# Side-chain changes in a minibinder against a bacterial isochorismatase

The surface that the binder covered on this bacterial isochorismatase ran from an exposed loop, along a strand and through a second loop to a short helix. It offered nonpolar side chains interspersed with polar groups and accessible backbone. The binder was a helical protein of 91 residues.

Target sequence: MPKRALVVVDMVKDFVLDDGKLTCGKPAQAIIPFIVDKVRQFQATGDLVVFAMDNHREDDPEFTTNGGPFPPHCIAGTEGAELVDELEALVRPDDLRTMKLPKQRYSAFYNTGLEHILKQAGIEELHVVGVCTHICVQQTVADAWYRQIPTVVYREGVASFDEATHEQGLRYMRDVLAAKIV

Starting binder sequence: MEEILEKFREILKSMFDDEEKIEENFELVKRIAKRVVENLDLSVDEKVIIIFQLYMRLDDKMAKGEIKNEEEIDEFIDKAVELILEALKNR

Backbone model:
């Protein structure tokens, strides 16, 4: 069996809850049970689980208040940057292979140390769930592709704002980024 | 110990552009690594993963204002290592 890591992308309150600052809404909420089950599966086999979590300073250039494309969201230290409760419950301090990984850009690899941790853990196959399919999920898969890390994306575990961009993201990851969509 | 610290220099350089931030965070990593190396009989690979996990947790608590000074940092690290030791005994 290949050594596996599960990266759960951006399942934080500002992206998932109805009152989140940049929420995917119901589509993001609908995938929570699948993600909970997948995390439990990886934990039961001792596989690495990484919760990649947008975590911005107030002066982040990504924000419209600073000239960027998105409203302020996932600000460090605020509730909006926290995992949804169902997933927070799975982060146990005594589980040596479950971790939170703050990130400041779309890809979970960008300036986070993720590549080094995957290499250190001997990870041979990356598994990806989370939001949004065509943004942070896709960019994370792109970075895995550049690094020659075989990648599996769970179609039932990813979501976007609307069906068209979701399906486009899945096709792109399969056809261009060499991901296996299951 | 030295091998682990070299790995974390590379990790922190990949996370930060600012040399001052790299040094500040490296000092924090060294405090964690010392306790992990002294107390946990694990492979280098496992120690690196654990140190990174603890560093992320500590950084989060500091950002939230839950840990504010060096005494509280040391207390967090000691308690976390104790819990890990207990978890390893039950494996």
């Amino acid at each position: 069996m290949p050594k596996r890591a599960l990266v759960v992308v951006d399942m934080v309150k500002d992206f998932v809850l109805d009152d989140g600052k940049l929420t995917c809404g119901k589509p993001a909420q609908a995938i929570i049970p699948f993600i909970v089950d997948k995390v439990r599966q990886f934990q039961a086999t001792g596989d690495l689980v990484v919760f990649a979590m947008d975590n911005h300073r107030e002066d982040d250039p990504e924000f419209t208040t600073n000239g960027g494309p998105f409203p302020p969201h996932c600000i460090a230290g605020t509730e909006g940057a926290e995992l949804v409760d169902e997933l927070e419950a799975l982060v146990r301090p005594d589980d040596l292979r479950t971790m939170k990984l703050p990130k400041q850009r779309y890809s979970a690899f960008y300036n986070t140390g993720l590549e080094h941790i995957l290499k250190q853990a001997g990870i041979e196959e990356l598994h990806v769930v989370g939001v949004c399919t065509h943004i942070c999920v896709q960019q994370t898969v792109a970075d895995a592709w550049y690094r020659q890390i075989p990648t599996v994306v769970y179609r039932e575990g990813v979501a976007s704002f609307d069906e068209a961009t979701h399906e486009q993201g899945l096709r792109y990851m399969r056809d261009v980024l060499a991901a296996k969509i299951v | 110990m030295e091998e682990i610290l070299e790995k974390f220099r590379e990790i922190l350089k990949s996370m930060f552009d600012d040399e001052e931030k790299i040094e500040e965070n490296f000092e924090l990593v060294k405090r964690i690594a010392k306790r992990v190396v002294e107390n946990l009989d694990l492979s280098v690979d496992e120690k690196v993963i654990i140190i990174f996990q603890l560093y992320m947790r500590l950084d989060d608590k500091m950002a939230k204002g839950e840990i504010k000074n060096e005494e509280e940092i040391d207390e967090f690290i000691d308690k976390a290592v104790e819990l890990i030791l207990e978890a390893l005994k039950n494996r």

In the starting complex, the binder's first helix lay against target residues Asn111 to Gly113, His116 and Gln120. Its third helix spanned the site from target Pro93 to Ala121, and its fourth reached target Leu96.

All structures were computed, and every gain, loss or preservation of binding was judged by calculation rather than measured. Each candidate was built from and compared with the best design up to that point, termed the reference.

## 1. Binder positions 10 and 11

The first candidate carried serine in place of Glu10, which grazed target His116, and tyrosine in place of Ile11, which rested against that histidine. So edited, the binder was predicted to bind much less strongly. It could not be placed reliably on the target, leaving its contacts unknown. A large phenol ring may have fitted poorly where the compact isoleucine had been, although the serine could also have contributed.

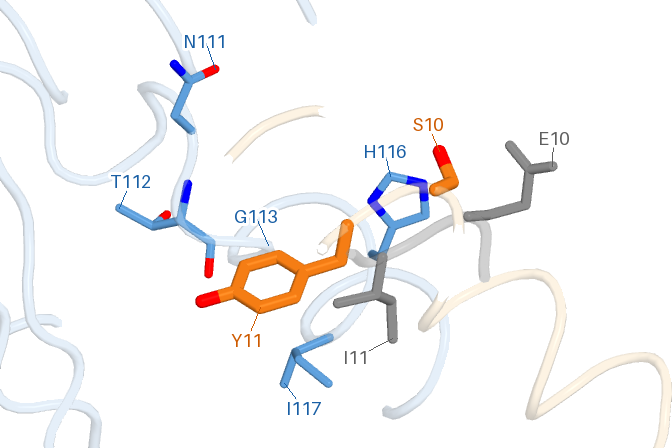
Tyrosine in place of Ile11 and serine in place of Glu10, laid onto the earlier design's pose, with old side chains in gray, new ones in orange and target residues, including His116 and Ile117, in blue. Each close-up shows one of several predicted models, with close polar atoms joined by dashes; a bond that most other predictions lack is treated as absent in the text.

## 2. Binder position 48

Histidine was introduced in place of Val48, a third-helix residue that lay against target Gln120. This mutation greatly hindered predicted binding. The histidine still met Gln120, but binder Lys7 lost both its hydrogen bond and its packing with that residue, and binder Met15 left target Asn111. The larger, more polar ring probably disturbed the seating of the first helix.

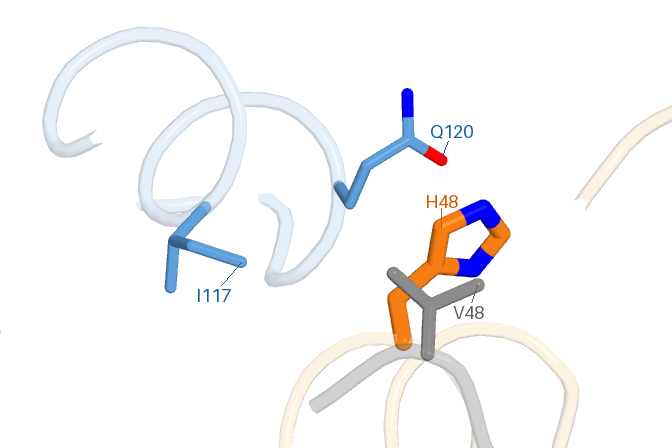
Histidine in place of Val48, shown with target Ile117 and Gln120.

## 3. Binder positions 11 and 88

This candidate had asparagine in place of Ile11, the neighbor of target His116, and tryptophan in place of Leu88, a fourth-helix residue in marginal contact with target Leu96. Modelled recognition of the target was far poorer than in the reference, and no dependable binding geometry emerged. Either the loss of nonpolar surface at position 11 or the added bulk at position 88 could have been responsible.

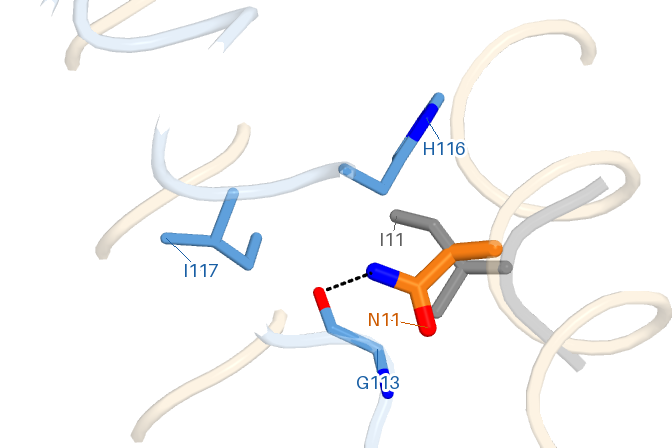
Asparagine in place of Ile11, shown with target Gly113, His116 and Ile117.

## 4. Binder positions 11 and 88

The same residues, near target His116 and Leu96 respectively, were exchanged for phenylalanine in place of Ile11 and methionine in place of Leu88. The pair sharply reduced predicted affinity, and the binder's placement was again uncertain. Both replacements were hydrophobic, suggesting that nonpolar character alone was insufficient at one or both positions and that shape also mattered.

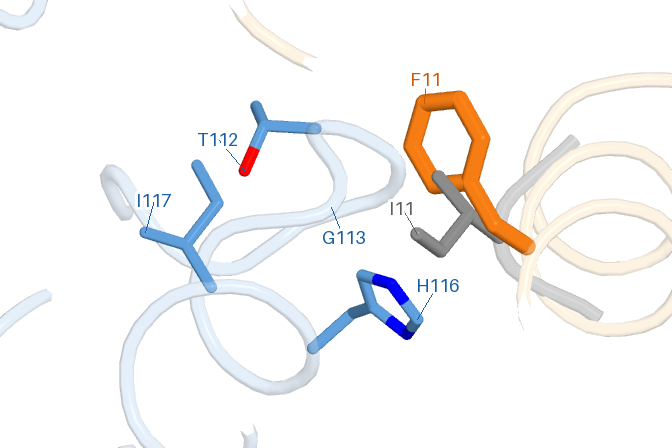
Phenylalanine in place of Ile11, shown with target Thr112, Gly113, His116 and Ile117.

## 5. Binder position 84

The fourth helix received phenylalanine in place of Ile84, which leaned on target Leu96. With this mutation, the binder was expected to bind more strongly, and the candidate became the reference. The ring retained Leu96 and also reached target Asp94. Binder Gln53 and Arg57 gained hydrogen bonds to the backbone of target Leu96 and Pro93, respectively. The broader side chain probably covered this loop more fully and helped settle it against the third helix.

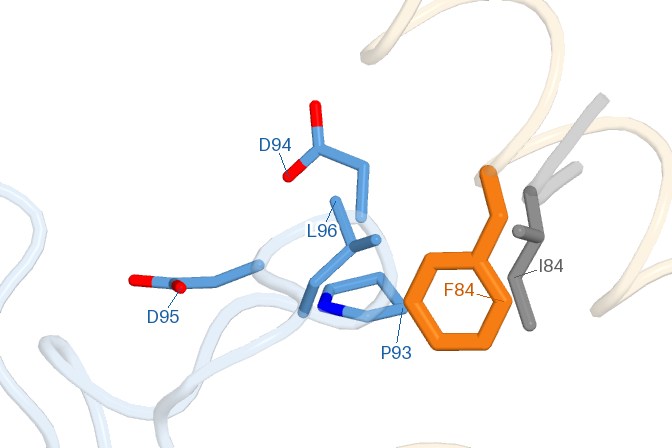
Phenylalanine in place of Ile84, shown with target Pro93, Asp94, Asp95 and Leu96.

## 6. Binder position 48

This candidate carried alanine in place of Val48, which sat against target Gln120. The mutation was a major hindrance to computed binding. Alanine made no persistent contact with the target, presumably because its methyl group was too short. Taken with the histidine candidate, this suggested a narrow size preference: enough side chain to reach Gln120, but not enough to displace its neighbors.

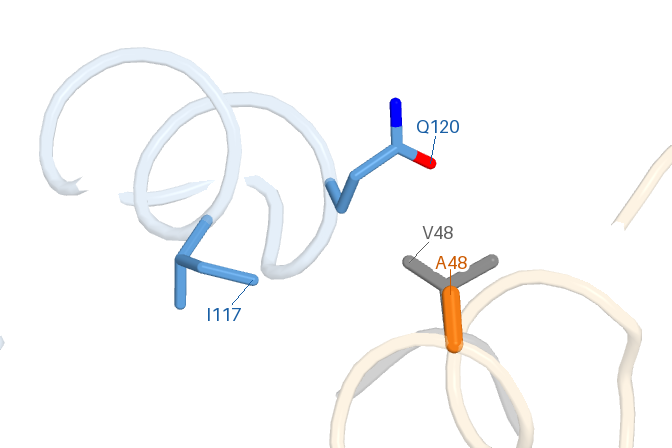
Alanine in place of Val48, shown with target Ile117 and Gln120.

## 7. Binder position 7

Tyrosine was introduced in place of Lys7, which lay along target Gln120 and hydrogen-bonded to it. Predicted recognition fell far below that of the reference. The tyrosine contacted both His116 and Gln120 of the target, but its hydrogen bond went to the His116 backbone. Further away, binder Gln53 lost its bond to the backbone of target Asp95. The ring's new contacts apparently did not compensate for the interactions that the slender, flexible lysine had allowed.

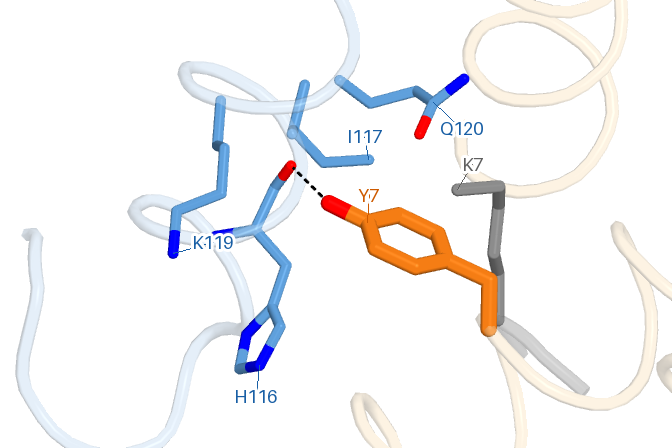
Tyrosine in place of Lys7, shown with target His116, Ile117, Lys119 and Gln120.

## 8. Binder positions 57 and 88

Lysine in place of Arg57 was combined with alanine in place of Leu88. The arginine rested on target Pro93 and bonded to its backbone, while the leucine now lay against target Leu96. The mutations strongly reduced modelled affinity. Lysine only brushed Pro93, and alanine had no stable target contact. The positive charge was preserved, so the loss more likely reflected the missing guanidinium group, the missing leucine bulk, or both.

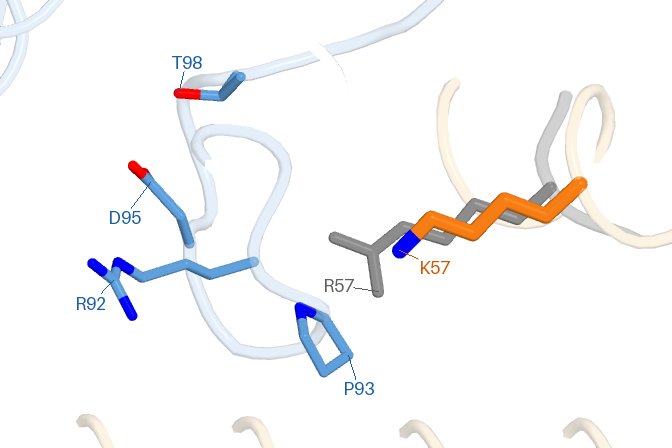
Lysine in place of Arg57, shown with target Arg92, Pro93, Asp95 and Thr98.

## 9. Binder positions 57 and 88

Lysine in place of Arg57 was next paired with serine in place of Leu88, again altering the contacts with target Pro93 and Leu96. The edited binder was predicted to bind far less strongly. Here lysine kept the backbone hydrogen bond to Pro93 but not the packing, and serine did not engage the target. Binder Ile49 gained a contact with Leu96. The hydrogen bond was evidently insufficient, possibly because both mutations removed close packing around the loop.

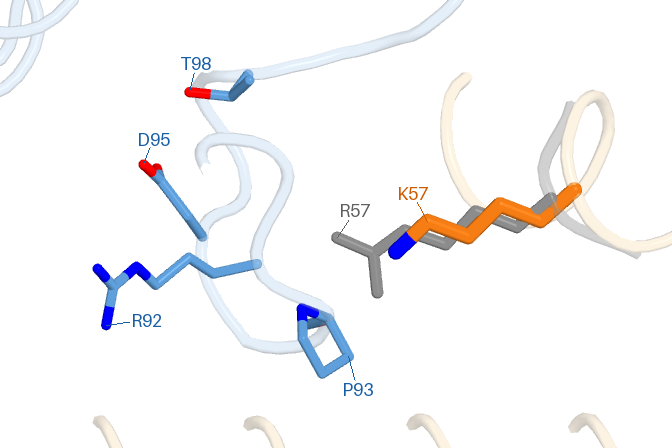
Lysine in place of Arg57, shown with target Arg92, Pro93, Asp95 and Thr98.

## 10. Binder positions 53 and 84

This candidate had arginine in place of Gln53 and isoleucine in place of Phe84. The glutamine bonded to the backbone of target Asp95 and Leu96 and touched Met99, while the phenylalanine covered Asp94 and Leu96. The pair markedly hindered predicted binding. Arginine bonded to the backbone of target Arg92, Pro93, Asp95 and Thr98 and lay against Leu96 and Met99. However, position 84 lost Asp94, binder Val-sized and larger neighbors were affected as Ile50 left Leu96 and Leu83 left Pro93, and binder Arg57 lost its bond to Pro93. Reversing the earlier gain at position 84 probably contributed, leaving the arginine's share uncertain.

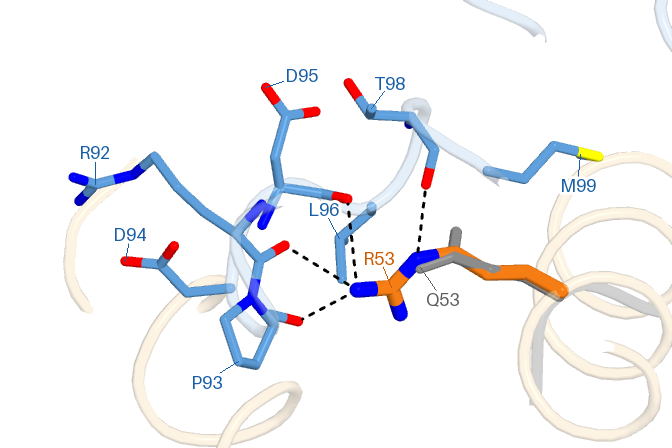
Arginine in place of Gln53, shown with target residues Arg92 to Leu96, Thr98 and Met99.

## 11. Binder positions 10 and 45

Tyrosine in place of Glu10, which skimmed target His116, was combined with glutamine in place of Asp45, which touched and hydrogen-bonded to target Gln120. Computed recognition was about equal to that of the reference, which was retained. Tyrosine remained peripheral, and glutamine kept the packing with Gln120 without the hydrogen bond. Neither negative charge appeared essential, although opposing effects could have cancelled.

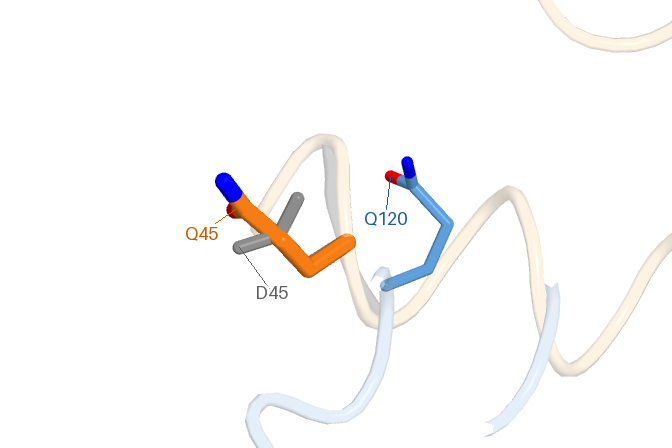
Glutamine in place of Asp45, shown with target Gln120.

## 12. Binder positions 50 and 63

Two third-helix mutations were made: valine in place of Ile50, which contacted target Leu96, and valine in place of Ala63, which had no lasting target contact. Together they enhanced predicted affinity, and this candidate became the reference. The shorter Val50 still reached Leu96, and Val63 stayed clear of the target. The contacts did not explain the gain, and neither mutation could be credited alone.

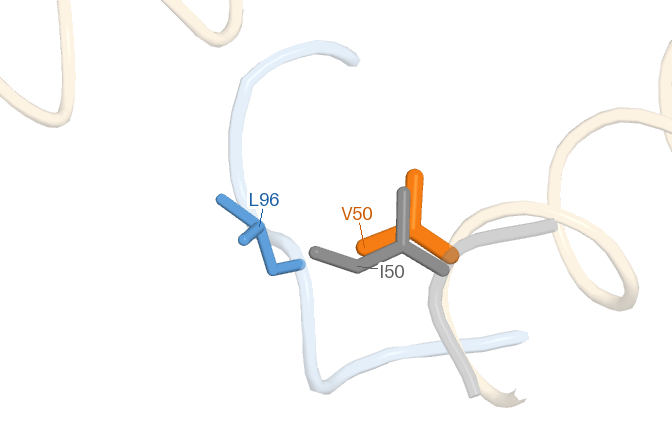
Valine in place of Ile50, shown with target Leu96.

## 13. Binder position 52

Tyrosine was introduced in place of Phe52, whose ring lay against target Met99, Leu101 and Ile117. With this change, the binder was expected to bind less strongly. Tyrosine kept Met99 and Ile117 and bonded to the backbone of target Thr112, but lost Leu101. Accommodating the hydroxyl probably shifted the ring within this hydrophobic patch, at a cost that the hydrogen bond did not repay.

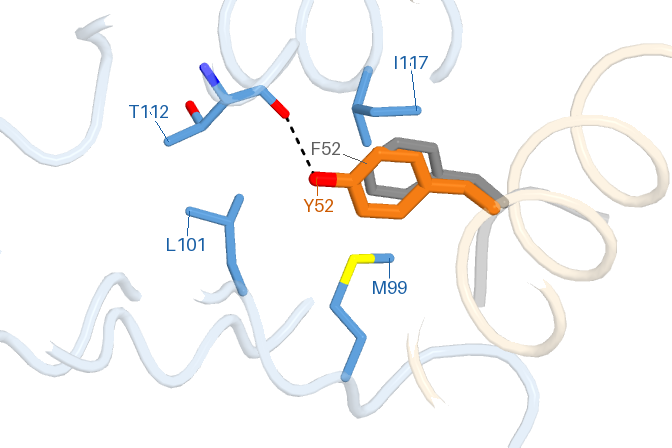
Tyrosine in place of Phe52, shown with target Met99, Leu101, Thr112 and Ile117.

## 14. Binder positions 53 and 87

Arginine in place of Gln53 was paired with lysine in place of Ala87. The glutamine bonded to the backbone of target Asp95, Leu96 and Thr98 and touched Met99, while the alanine only just reached Asp94. The mutations severely hindered modelled binding. Arginine formed the same backbone bonds as in candidate 10, and lysine made a salt bridge with Asp94. Meanwhile, binder Leu42 lost its packing with target Leu96, binder Asp45 its packing with Gln120, and binder Arg57 its bond to Pro93. That bond disappeared in both Arg53 candidates, suggesting that the two arginines competed for the same backbone.

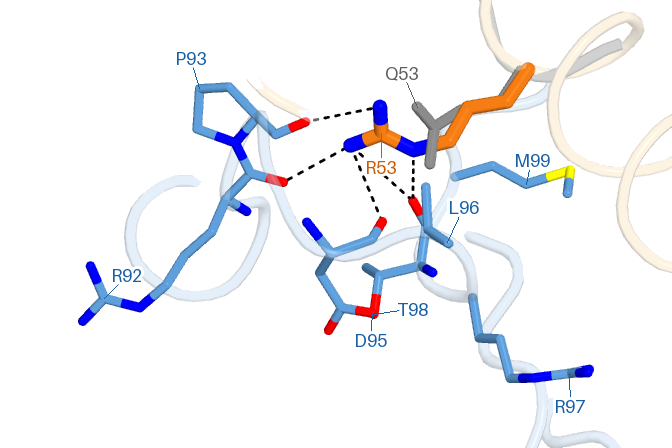
Arginine in place of Gln53, shown with target Arg92, Pro93 and Asp95 to Met99.

## 15. Binder positions 7 and 10

This candidate carried arginine in place of Lys7, a hydrogen-bond partner of target Gln120, and serine in place of Glu10, at the fringe of target His116. Predicted recognition was much poorer than in the reference. Arginine preserved both the bond and the packing with Gln120, and serine added a bond to His116, so the contacts offered no explanation. Serine favors helices less than glutamate does and may have destabilized the first helix, but its effect was not isolated.

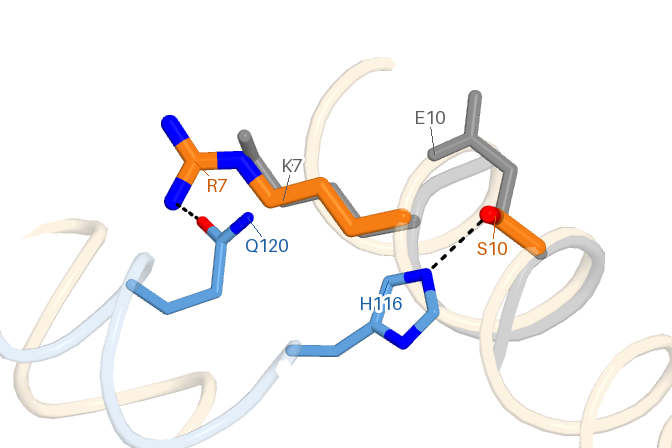
Arginine in place of Lys7 and serine in place of Glu10, shown with target His116 and Gln120.

## 16. Binder positions 45 and 56

Serine in place of Asp45, which touched and bonded to target Gln120, was combined with leucine in place of Met56, which rested on target Pro102. The pair enhanced computed affinity, and the candidate became the reference. Serine bonded to the Gln120 backbone, while leucine contacted target Leu101 instead of Pro102. A short hydroxyl-bearing side chain may have suited the helix end, and leucine may have extended the hydrophobic cluster around binder Phe52. Their contributions were not separated.

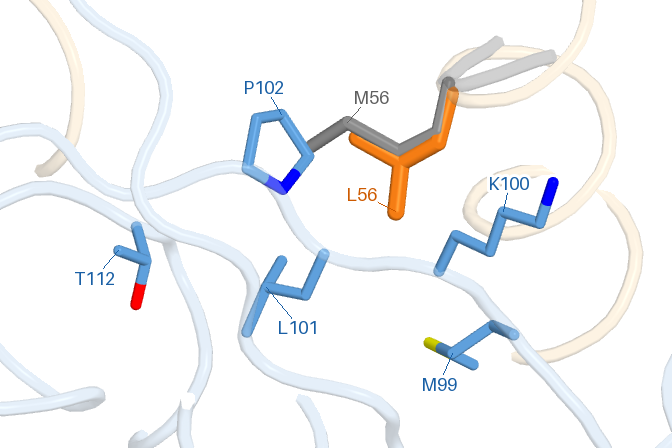
Leucine in place of Met56, shown with target Met99 to Pro102 and Thr112.

## 17. Binder positions 44 and 52

Threonine was introduced in place of Val44, which made no regular target contact, along with isoleucine in place of Phe52, which spanned target Met99, Leu101 and Ile117. Edited in this way, the binder was predicted to bind much less strongly. Threonine stayed off the target, and isoleucine reached only Ile117. Binder Met15 lost target Asn111 and Gly113, and binder Leu42 lost Leu96, although binder Leu88 gained it. The smaller side chain probably underfilled the hydrophobic patch, though an effect of the threonine could not be excluded.

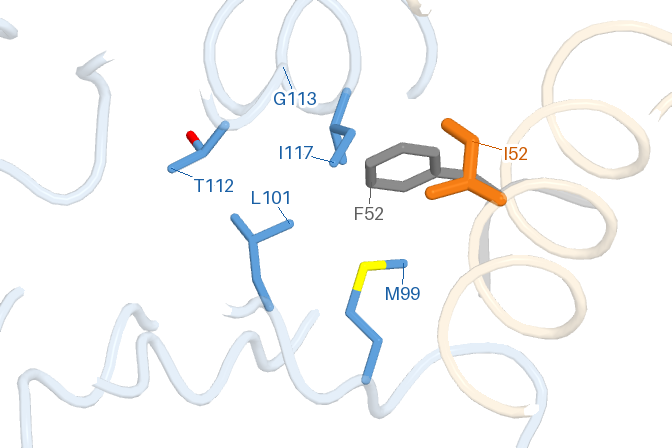
Isoleucine in place of Phe52, shown with target Met99, Leu101, Thr112, Gly113 and Ile117.

## 18. Binder positions 49 and 90

This candidate had leucine in place of Ile49, which sat against target Ala121, and arginine in place of Asn90, which did not consistently reach the target. The pair was roughly neutral for predicted binding and was not carried forward. Leucine made only glancing contacts with target Leu48, Leu96, Arg97, Met99, Ile117 and Ala121. Arginine formed a salt bridge with target Asp94, binder Glu46, Phe84 and Ala87 gained contacts with the same loop, and binder Arg91 no longer lay near the like-charged target Arg97. Looser packing at position 49 may have offset these gains.

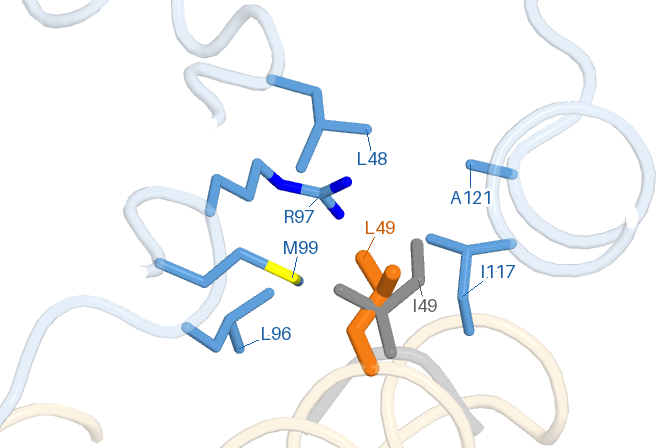
Leucine in place of Ile49, shown with target Leu48, Leu96, Arg97, Met99, Ile117 and Ala121.

## Final design and preferences of the target

The best design was candidate 16, which carried serine in place of Asp45, valine in place of Ile50, leucine in place of Met56, valine in place of Ala63 and phenylalanine in place of Ile84. Its predicted binding was far better than that of the starting binder, and its interface was modelled with confidence.

Final binder sequence: MEEILEKFREILKSMFDDEEKIEENFELVKRIAKRVVENLDLSVSEKVIVIFQLYLRLDDKMVKGEIKNEEEIDEFIDKAVELFLEALKNR

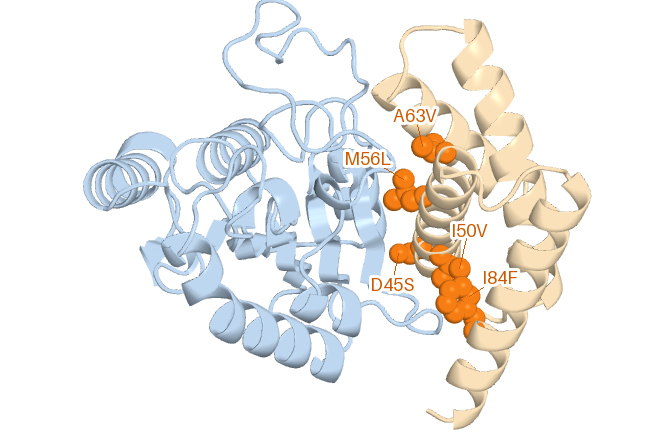
The final complex, with the target in pale blue, the binder in pale orange and the side chains that differ from the start as orange spheres.

On the target's hydrophobic patch of Met99, Leu101 and Ile117, the predictions favored an aromatic ring without a hydroxyl, as in binder Phe52, with Leu56 alongside. Around target Gln120, they favored the flexible Lys7 and the small, branched Val48, and accommodated a short hydrogen-bonding serine at position 45. Binder Ile11 and Met15 supplied nonpolar contacts with target His116 and the preceding loop.

On the target loop from Pro93 to Leu96, the predictions favored a broad ring at binder position 84, the only gain traced to a single mutation, together with Gln53 and Arg57 as partners for the exposed backbone. Support for Ile11, Gln53, Arg57 and Leu88 came from paired mutations and was therefore less direct.

The predictions disfavored histidine or alanine at position 48, tyrosine at position 7 or 52, and combinations that included serine at position 10 or arginine at position 53. Added hydrogen bonds and salt bridges did not improve modelled binding when existing packing was lost, so the predictions favored preserving a close fit before adding polar contacts.